# Reading an antibody interface with a DUF1659 protein

The starting design is an antibody Fv that sits against a DUF1659 domain-containing protein from Vagococcus, mostly through its light-chain loops. Nothing here is measured in a lab: the structures are computed, and every effect is judged from the predicted interface.

Target sequence: MAQTAFLSHAAEIGYTSIGKKSKQQLPNLKETVESDTMVALGNLFVKLIPKDDVKLEEVVTVKRTRHQMA

Starting design: VH: EVQLVQSGAEVKKPGSSVKVSCKASGGTFSTYDISWVRQAPGQGLEWMGVILVKKATADYAQKFQGRVTITADESTSTAYMELSSLRSEDTAVYYCARDPNYDYGDPRTYWGQGTLVTVSS VL: NFMLTQPHSVSESPGKTVTISCTRSSGSIDITYVQWYQQRPGSAPTTVIYTDNKRPSGVPDRFSGSIDSSSNSASLTISGLKTEDEADYYCQSFDIITVSYVFGGGTKLTVL

Here is the predicted structure of the unmutated complex.
Amino acid sequence: MAQTAFLSHAAEIGYTSIGKKSKQQLPNLKETVESDTMVALGNLFVKLIPKDDVKLEEVVTVKRTRHQMA
Amino acid sequence: EVQLVQSGAEVKKPGSSVKVSCKASGGTFSTYDISWVRQAPGQGLEWMGVILVKKATADYAQKFQGRVTITADESTSTAYMELSSLRSEDTAVYYCARDPNYDYGDPRTYWGQGTLVTVSS
Amino acid sequence: NFMLTQPHSVSESPGKTVTISCTRSSGSIDITYVQWYQQRPGSAPTTVIYTDNKRPSGVPDRFSGSIDSSSNSASLTISGLKTEDEADYYCQSFDIITVSYVFGGGTKLTVL
């Protein structure tokens, strides 16, 4: 029987500043985080950027899971 | 099992520097994130910074920026923390800890035994 | 960084149950995992709870961890208190914004 194990979960915060697109990876998320909470994290992150005209574009999450035979 | 063994206690004068070592065994050192945490007498735990051994990069708490340097030597599986311009308030037990290692399936923190650094004139 | 606030001290009798709270000041407790450490006098900390609610091998099942989203807090619960449980207890969480760890102020547990 195959077994699964959670490994890691990270967010990629996509934003723009004066038309320029940027990304920031934020590690060590819990395995399950609600979508509204992920968007709230993105909004908090961009508010802390010391630049003008910063807009949150998206939050992409990457979850790593191990699958292996028992 | 991961084990962290630190160098021995030190007595230092104000204005000098101290360098504490933390030797790791029982795993793959290149994958470790090693934090340094201090505890002044009767006080709580205070995070100082971390070395990401794989990336060979360190990050420091704002309070210690400019006075602390954290490094690692993969050939000896040893992390180091150097604190400069010592003051009496730097008297504390200094711990190294291997942070939770989620990407490698070991989410536990492992602590060294601690190193007492006493700063007195 | 956010703060993690713990009661300064708690006390309770052997055989009873105690709960130690750990409240996060800003940002959600639900984003990253909480660890709990036990520190006996003169000793290094040891892990009693990791990933919010899991026990390392060798930690008795009378130790449990939980998260309360509505109060933005974590809790360590110790049932069937023994005198050997007398120690300082610290919660820890990860600050995803500053990429750093934050410790609670610590709670001294006295078993009388």

Residues are numbered sequentially along each chain. In CDR-L1, light-chain Ile31 forms a backbone hydrogen bond with target Lys30 and rests against helical Thr37 and Leu41. Light-chain Tyr33 lies against target Phe6 and Lys30 and hydrogen-bonds to the backbone of Glu31. From CDR-L2, light-chain Asp52 makes a salt bridge to the same lysine.

In CDR-L3, light-chain Phe94 meets target Pro27 and Asn28, light-chain Ile96 covers target Leu26, Pro27, Leu29 and Leu41, and light-chain Ile97 reaches target Phe45. In CDR-H3, heavy-chain Tyr102 touches target Asn28, while heavy-chain Asp103 hydrogen-bonds to target Ser8 and pairs with Arg64.

## The light chain along the target's loop

What does light-chain I31M/Y33W do? Predicted affinity decreases sharply. The original residues hold the target's loop around Lys30, and with their replacements the antibody cannot be placed reliably. Tryptophan is bulkier than tyrosine and lacks its hydroxyl, which may matter, but either mutation could be responsible.

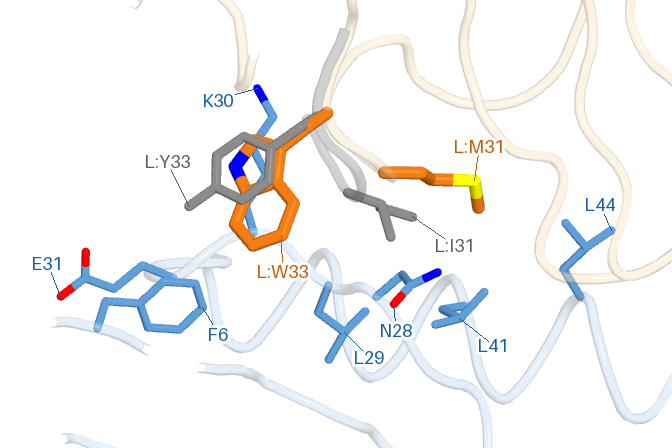
Light-chain I31M/Y33W overlaid on the earlier pose near target Phe6, Lys30, Glu31 and Leu41, with old side chains gray, new ones orange and target residues blue. Dashes in these pictures mark polar contacts in a single prediction; the discussion ignores those that don't recur across predictions.

How does light-chain D30S/F94Q compare? It ranks about level with the start and is not kept. Serine, like the aspartate, only grazes target Lys30 and Val33. Glutamine gives up target Pro27 but adds a hydrogen bond to Asn28, while light-chain Ile97 gains contact with target Leu41 and Leu48. These changes may offset one another.

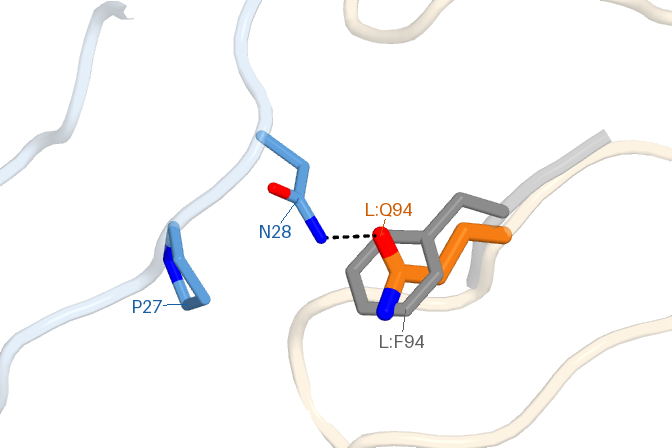
Light-chain F94Q beside target Pro27 and Asn28.

And light-chain I29Q? This design scores far below the start. The isoleucine only brushes target Lys30, yet glutamine leaves the complex without a dependable arrangement. Direct contacts do not explain this; the isoleucine may support the shape of CDR-L1.

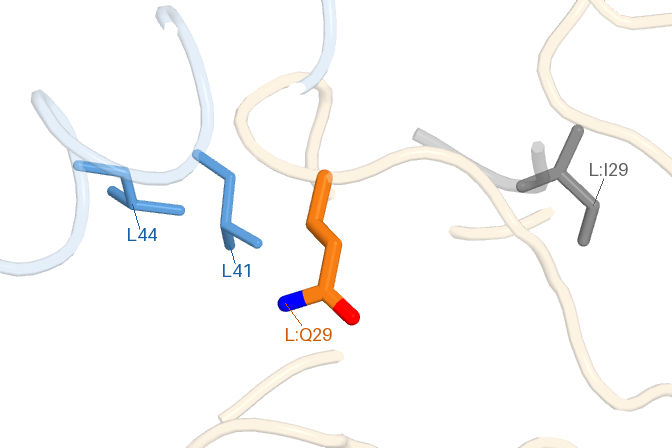
Light-chain I29Q overlaid on the earlier pose, with target Leu41 and Leu44.

## CDR-H3 and the target's strands

What follows from heavy-chain D103E? Predicted affinity increases greatly, making this the best design so far. Glutamate keeps the salt bridge to target Arg64 and exchanges the hydrogen bond to Ser8 for one from its backbone to target Arg66. Target Phe6 also passes from light-chain Tyr33 to heavy-chain Tyr102, suggesting that CDR-H3 settles differently.

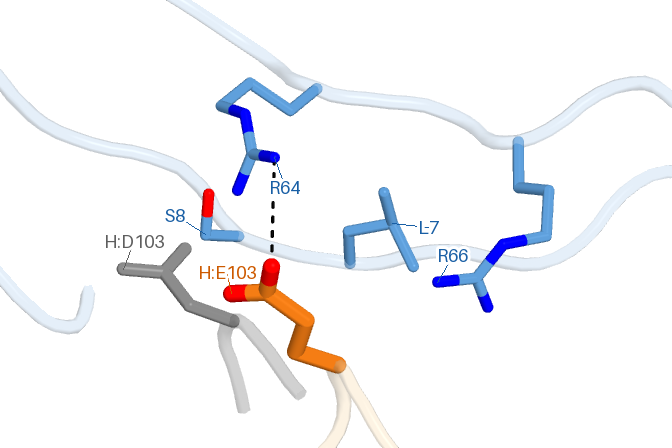
Heavy-chain D103E among target Leu7, Ser8, Arg64 and Arg66.

## The light chain between loop and helix

Does light-chain I31W change the ranking? It stays about the same, and isoleucine is retained. Tryptophan preserves the backbone bond to target Lys30, adds a hydrogen bond to Thr37 and spreads onto Met38, Ala40 and Leu44. There appears to be room for a large ring, but broader contact brings no clear benefit.

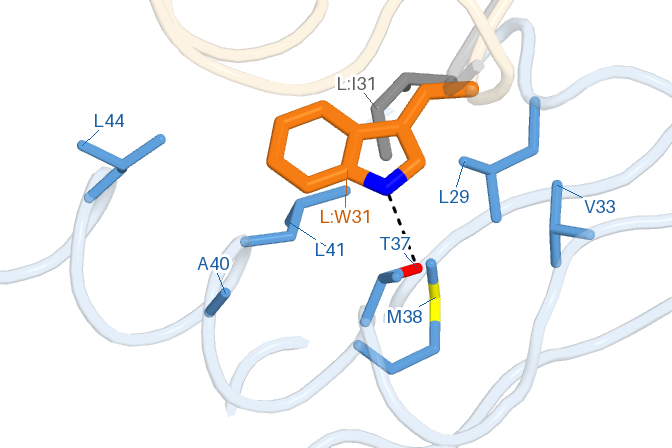
Light-chain I31W with target Thr37, Met38, Ala40, Leu41 and Leu44.

Where does light-chain D30N/D52Y land? It ranks far lower than the best design so far, and its placement is uncertain. Light-chain Asp30 has only glancing contacts, whereas light-chain Asp52 pairs with target Lys30. Losing that charge pair is a plausible cause, though it is not tested alone.

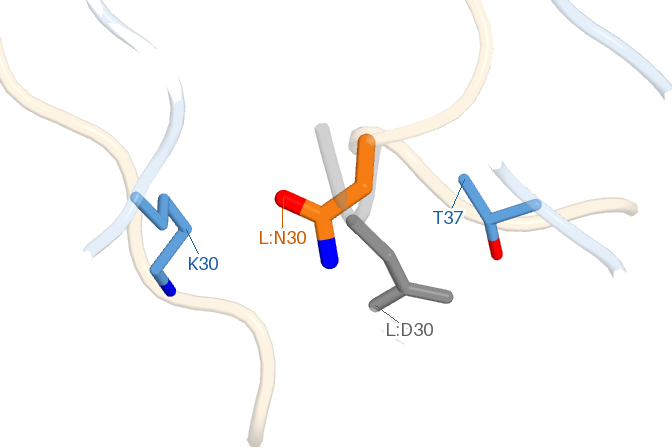
Light-chain D30N near target Lys30 and Thr37.

What about light-chain F94L/V99K? It scores above the best design so far, and both mutations carry forward. Leucine lies against target Asn28 as phenylalanine does, and neither valine nor lysine at light-chain position 99 has a lasting target contact. The contacts reveal neither the reason for the gain nor which mutation supplies it.

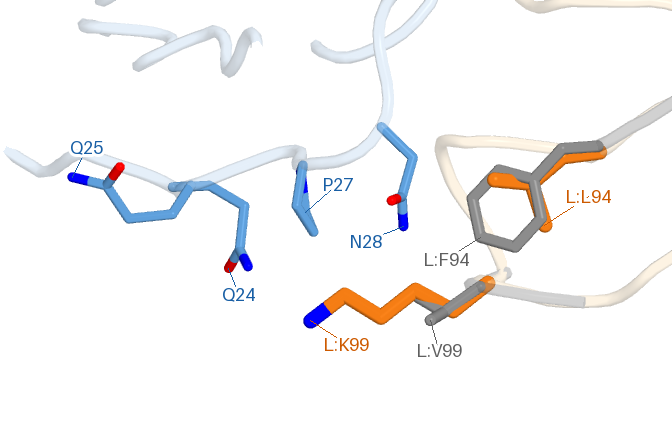
Light-chain F94L/V99K with target Gln24, Gln25, Pro27 and Asn28.

How does the design respond to light-chain Y33F? Predicted affinity decreases steeply. The ring still meets target Lys30 and now touches Phe6, but the hydrogen bond to the Glu31 backbone disappears. Light-chain Ile96 also loses target Leu41. Since only a hydroxyl is removed, that group probably helps hold the light chain in position.

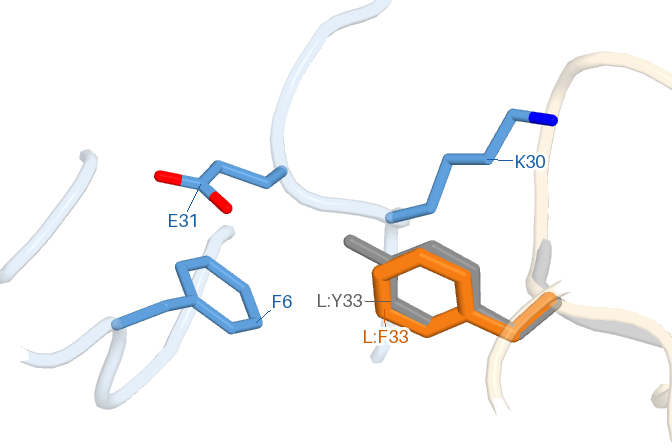
Light-chain Y33F beside target Phe6, Lys30 and Glu31.

What happens with light-chain I31L/I96V? The pair ranks higher and joins the best design so far. Leucine keeps the backbone bond to target Lys30 and the contacts with Thr37 and Leu41, and adds Leu29. The smaller valine releases target Pro27 but retains Leu26, Leu29 and Leu41. Together they may fit this hydrophobic patch more closely.

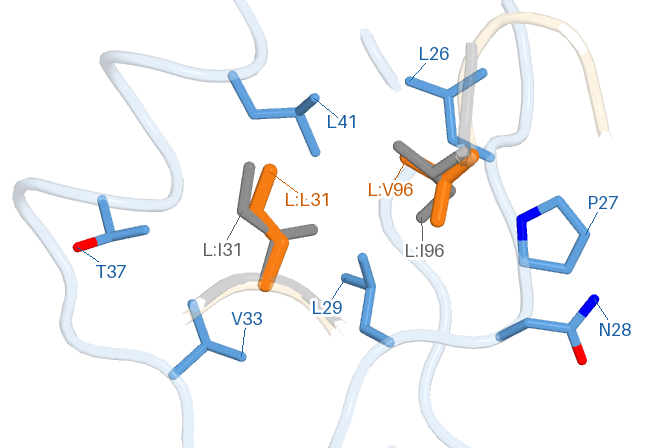
Light-chain I31L/I96V with target Leu26, Pro27, Leu29, Thr37 and Leu41.

How does light-chain I29L/D52S fare? It scores far below the best design so far, with no trustworthy binding geometry. Serine cannot replace the salt bridge to target Lys30, and leucine, although chemically close to isoleucine, might disturb CDR-L1. The two effects cannot be separated.

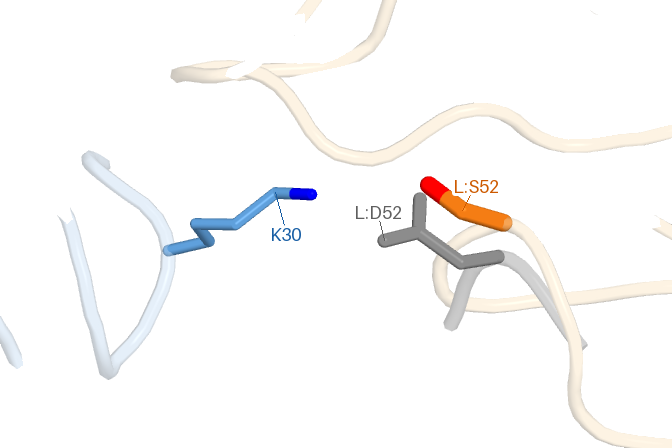
Light-chain D52S overlaid on the earlier pose beside target Lys30.

What is the effect of light-chain I97D? Predicted affinity decreases by a wide margin. In the best design so far, the isoleucine nestles among target Leu41, Leu44, Phe45 and Leu48. Aspartate only skims target Leu26, Phe45 and Leu48, and light-chain Val96 loses target Leu29 and Leu41. A charge is costly to bury, which likely keeps the loop from seating on this oily surface.

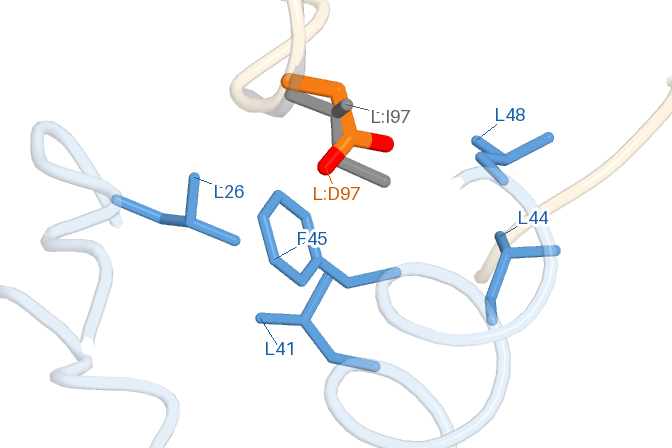
Light-chain I97D with target Leu26, Leu41, Leu44, Phe45 and Leu48.

Where does light-chain I29D/T32E rank? It comes out far lower, and the model finds no convincing placement. The original residues make only faint contact with the target's Asn28 to Lys30 stretch, so the added negative charges may act by unsettling CDR-L1 itself.

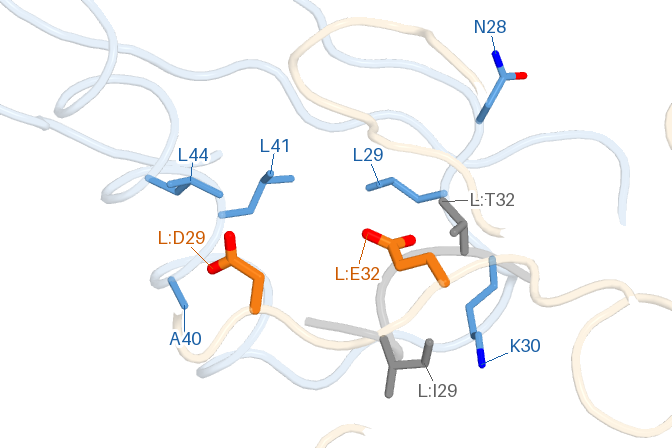
Light-chain I29D/T32E overlaid on the earlier pose, with target Asn28, Leu29, Lys30 and Leu41.

What comes of light-chain L31I/I97S? This design scores far below the best design so far. Restoring isoleucine drops the contact with target Leu29, serine makes little contact with the helix, and light-chain Val96 again loses target Leu29 and Leu41. The resemblance to I97D suggests that even an uncharged polar residue suits this patch poorly, although L31I may contribute.

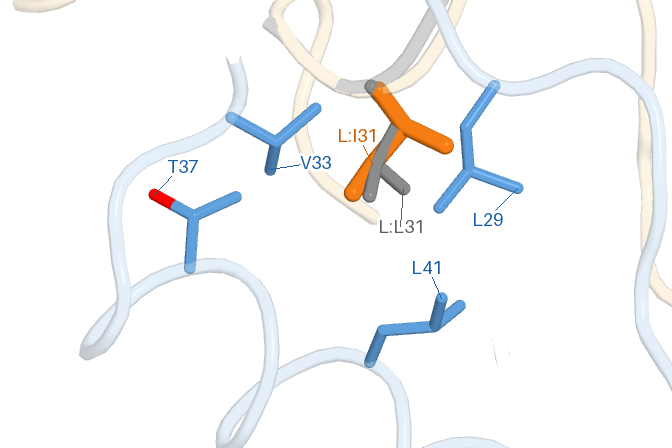
Light-chain L31I near target Leu29, Val33, Thr37 and Leu41.

## The heavy chain beside target Arg64

What does heavy-chain E103D do in this background? Predicted affinity decreases, in agreement with the earlier comparison. Both residues now make a backbone hydrogen bond with target Leu7 and a salt bridge with Arg64, so the contacts do not account for the difference.

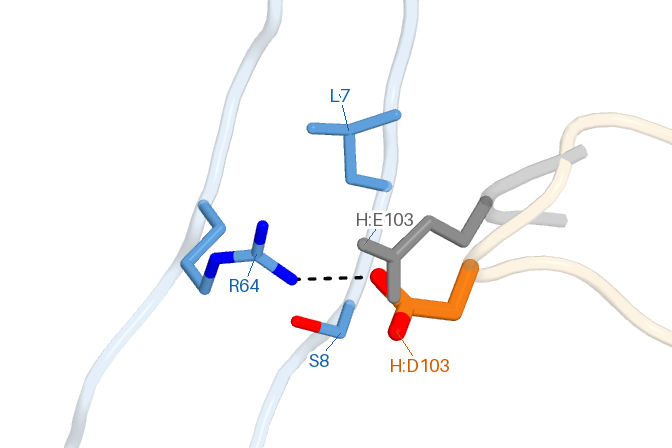
Heavy-chain E103D beside target Leu7, Ser8 and Arg64.

And heavy-chain E103N? It scores about even with the best design so far, and glutamate stays. Asparagine replaces the salt bridge to target Arg64 with a hydrogen bond and loses the backbone bond to Leu7. Because it is neutral and about as short as aspartate, neither charge nor length alone explains this position's preferences.

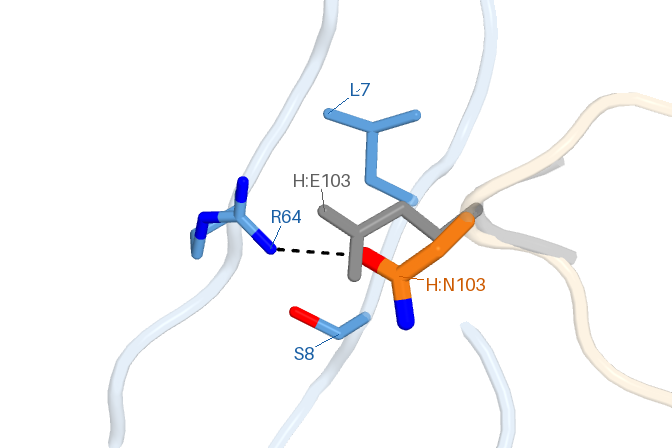
Heavy-chain E103N beside target Leu7, Ser8 and Arg64.

## The light chain around target Lys30 and the helix

How does light-chain Y33V/D52W compare? It ranks far lower, with no reliable docking arrangement. Valine cannot supply tyrosine's hydrogen bond to target Glu31, and tryptophan cannot form a salt bridge with target Lys30. Either loss, or the tryptophan's bulk, could be the cause.

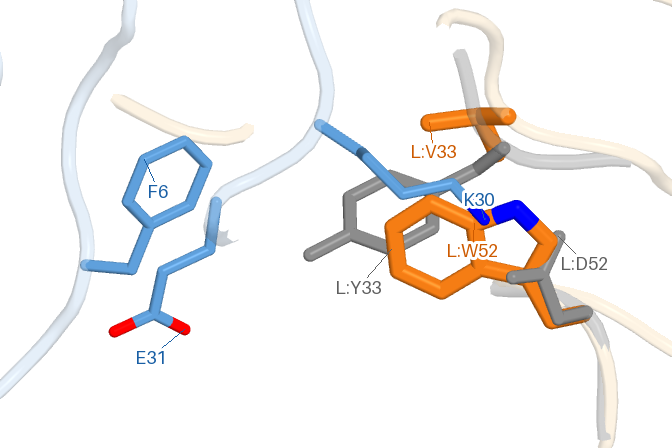
Light-chain Y33V/D52W overlaid on the earlier pose near target Phe6, Lys30 and Glu31.

What does light-chain D52S/I97L bring? Predicted affinity decreases strongly. Serine loses hold of target Lys30, which pairs with light-chain Asp30 instead. The new leucine keeps target Leu44 and Phe45 but trades Leu41 and Leu48 for Leu26, while light-chain Leu31 loses target Leu29. The substitute salt bridge apparently cannot make up for these combined changes.

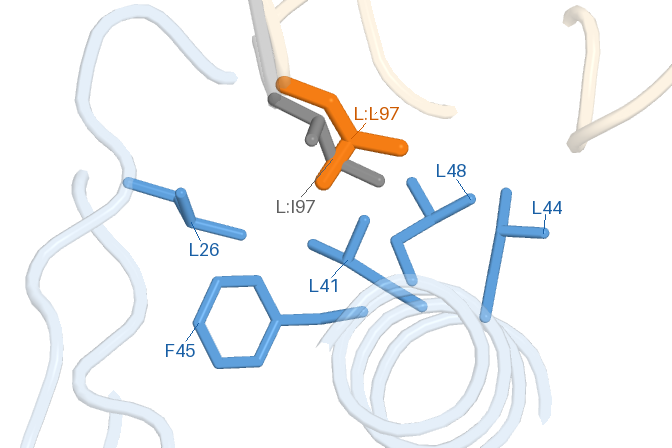
Light-chain I97L with target Leu26, Leu41, Leu44, Phe45 and Leu48.

## The interface as a whole

The best design overall carries heavy-chain D103E and light-chain I31L/F94L/I96V/V99K, and it ranks far higher than the start.

Its sequence: VH: EVQLVQSGAEVKKPGSSVKVSCKASGGTFSTYDISWVRQAPGQGLEWMGVILVKKATADYAQKFQGRVTITADESTSTAYMELSSLRSEDTAVYYCARDPNYEYGDPRTYWGQGTLVTVSS VL: NFMLTQPHSVSESPGKTVTISCTRSSGSIDLTYVQWYQQRPGSAPTTVIYTDNKRPSGVPDRFSGSIDSSSNSASLTISGLKTEDEADYYCQSLDVITKSYVFGGGTKLTVL

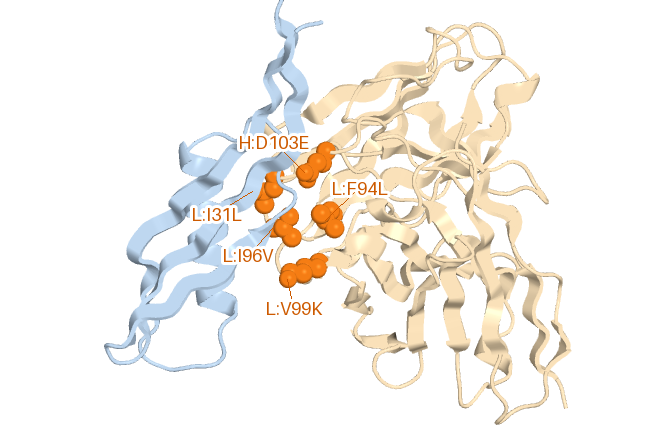
The final complex, with the target pale blue, the binder pale orange and side chains that differ from the start as orange spheres.

The predictions favor hydrophobic side chains against the target's helix and neighboring Leu26 and Leu29: light-chain Ile97, together with the light-chain Leu31 and Val96 pair. At the target's Lys30 and Glu31, they favor light-chain Tyr33 with its hydroxyl and probably the negative charge of light-chain Asp52, which is only ever changed alongside another residue. Beside target Arg64, heavy-chain position 103 does well with glutamate or asparagine and less well with aspartate. Light-chain Leu94 and Lys99 are favored as a pair, for unclear reasons.

The same predictions argue against small polar or acidic residues at light-chain position 97, and against replacing light-chain Ile29, despite its slight contact with the target. Extra bulk at light-chain position 31 can be tolerated, but covering more of the helix does not by itself raise predicted affinity.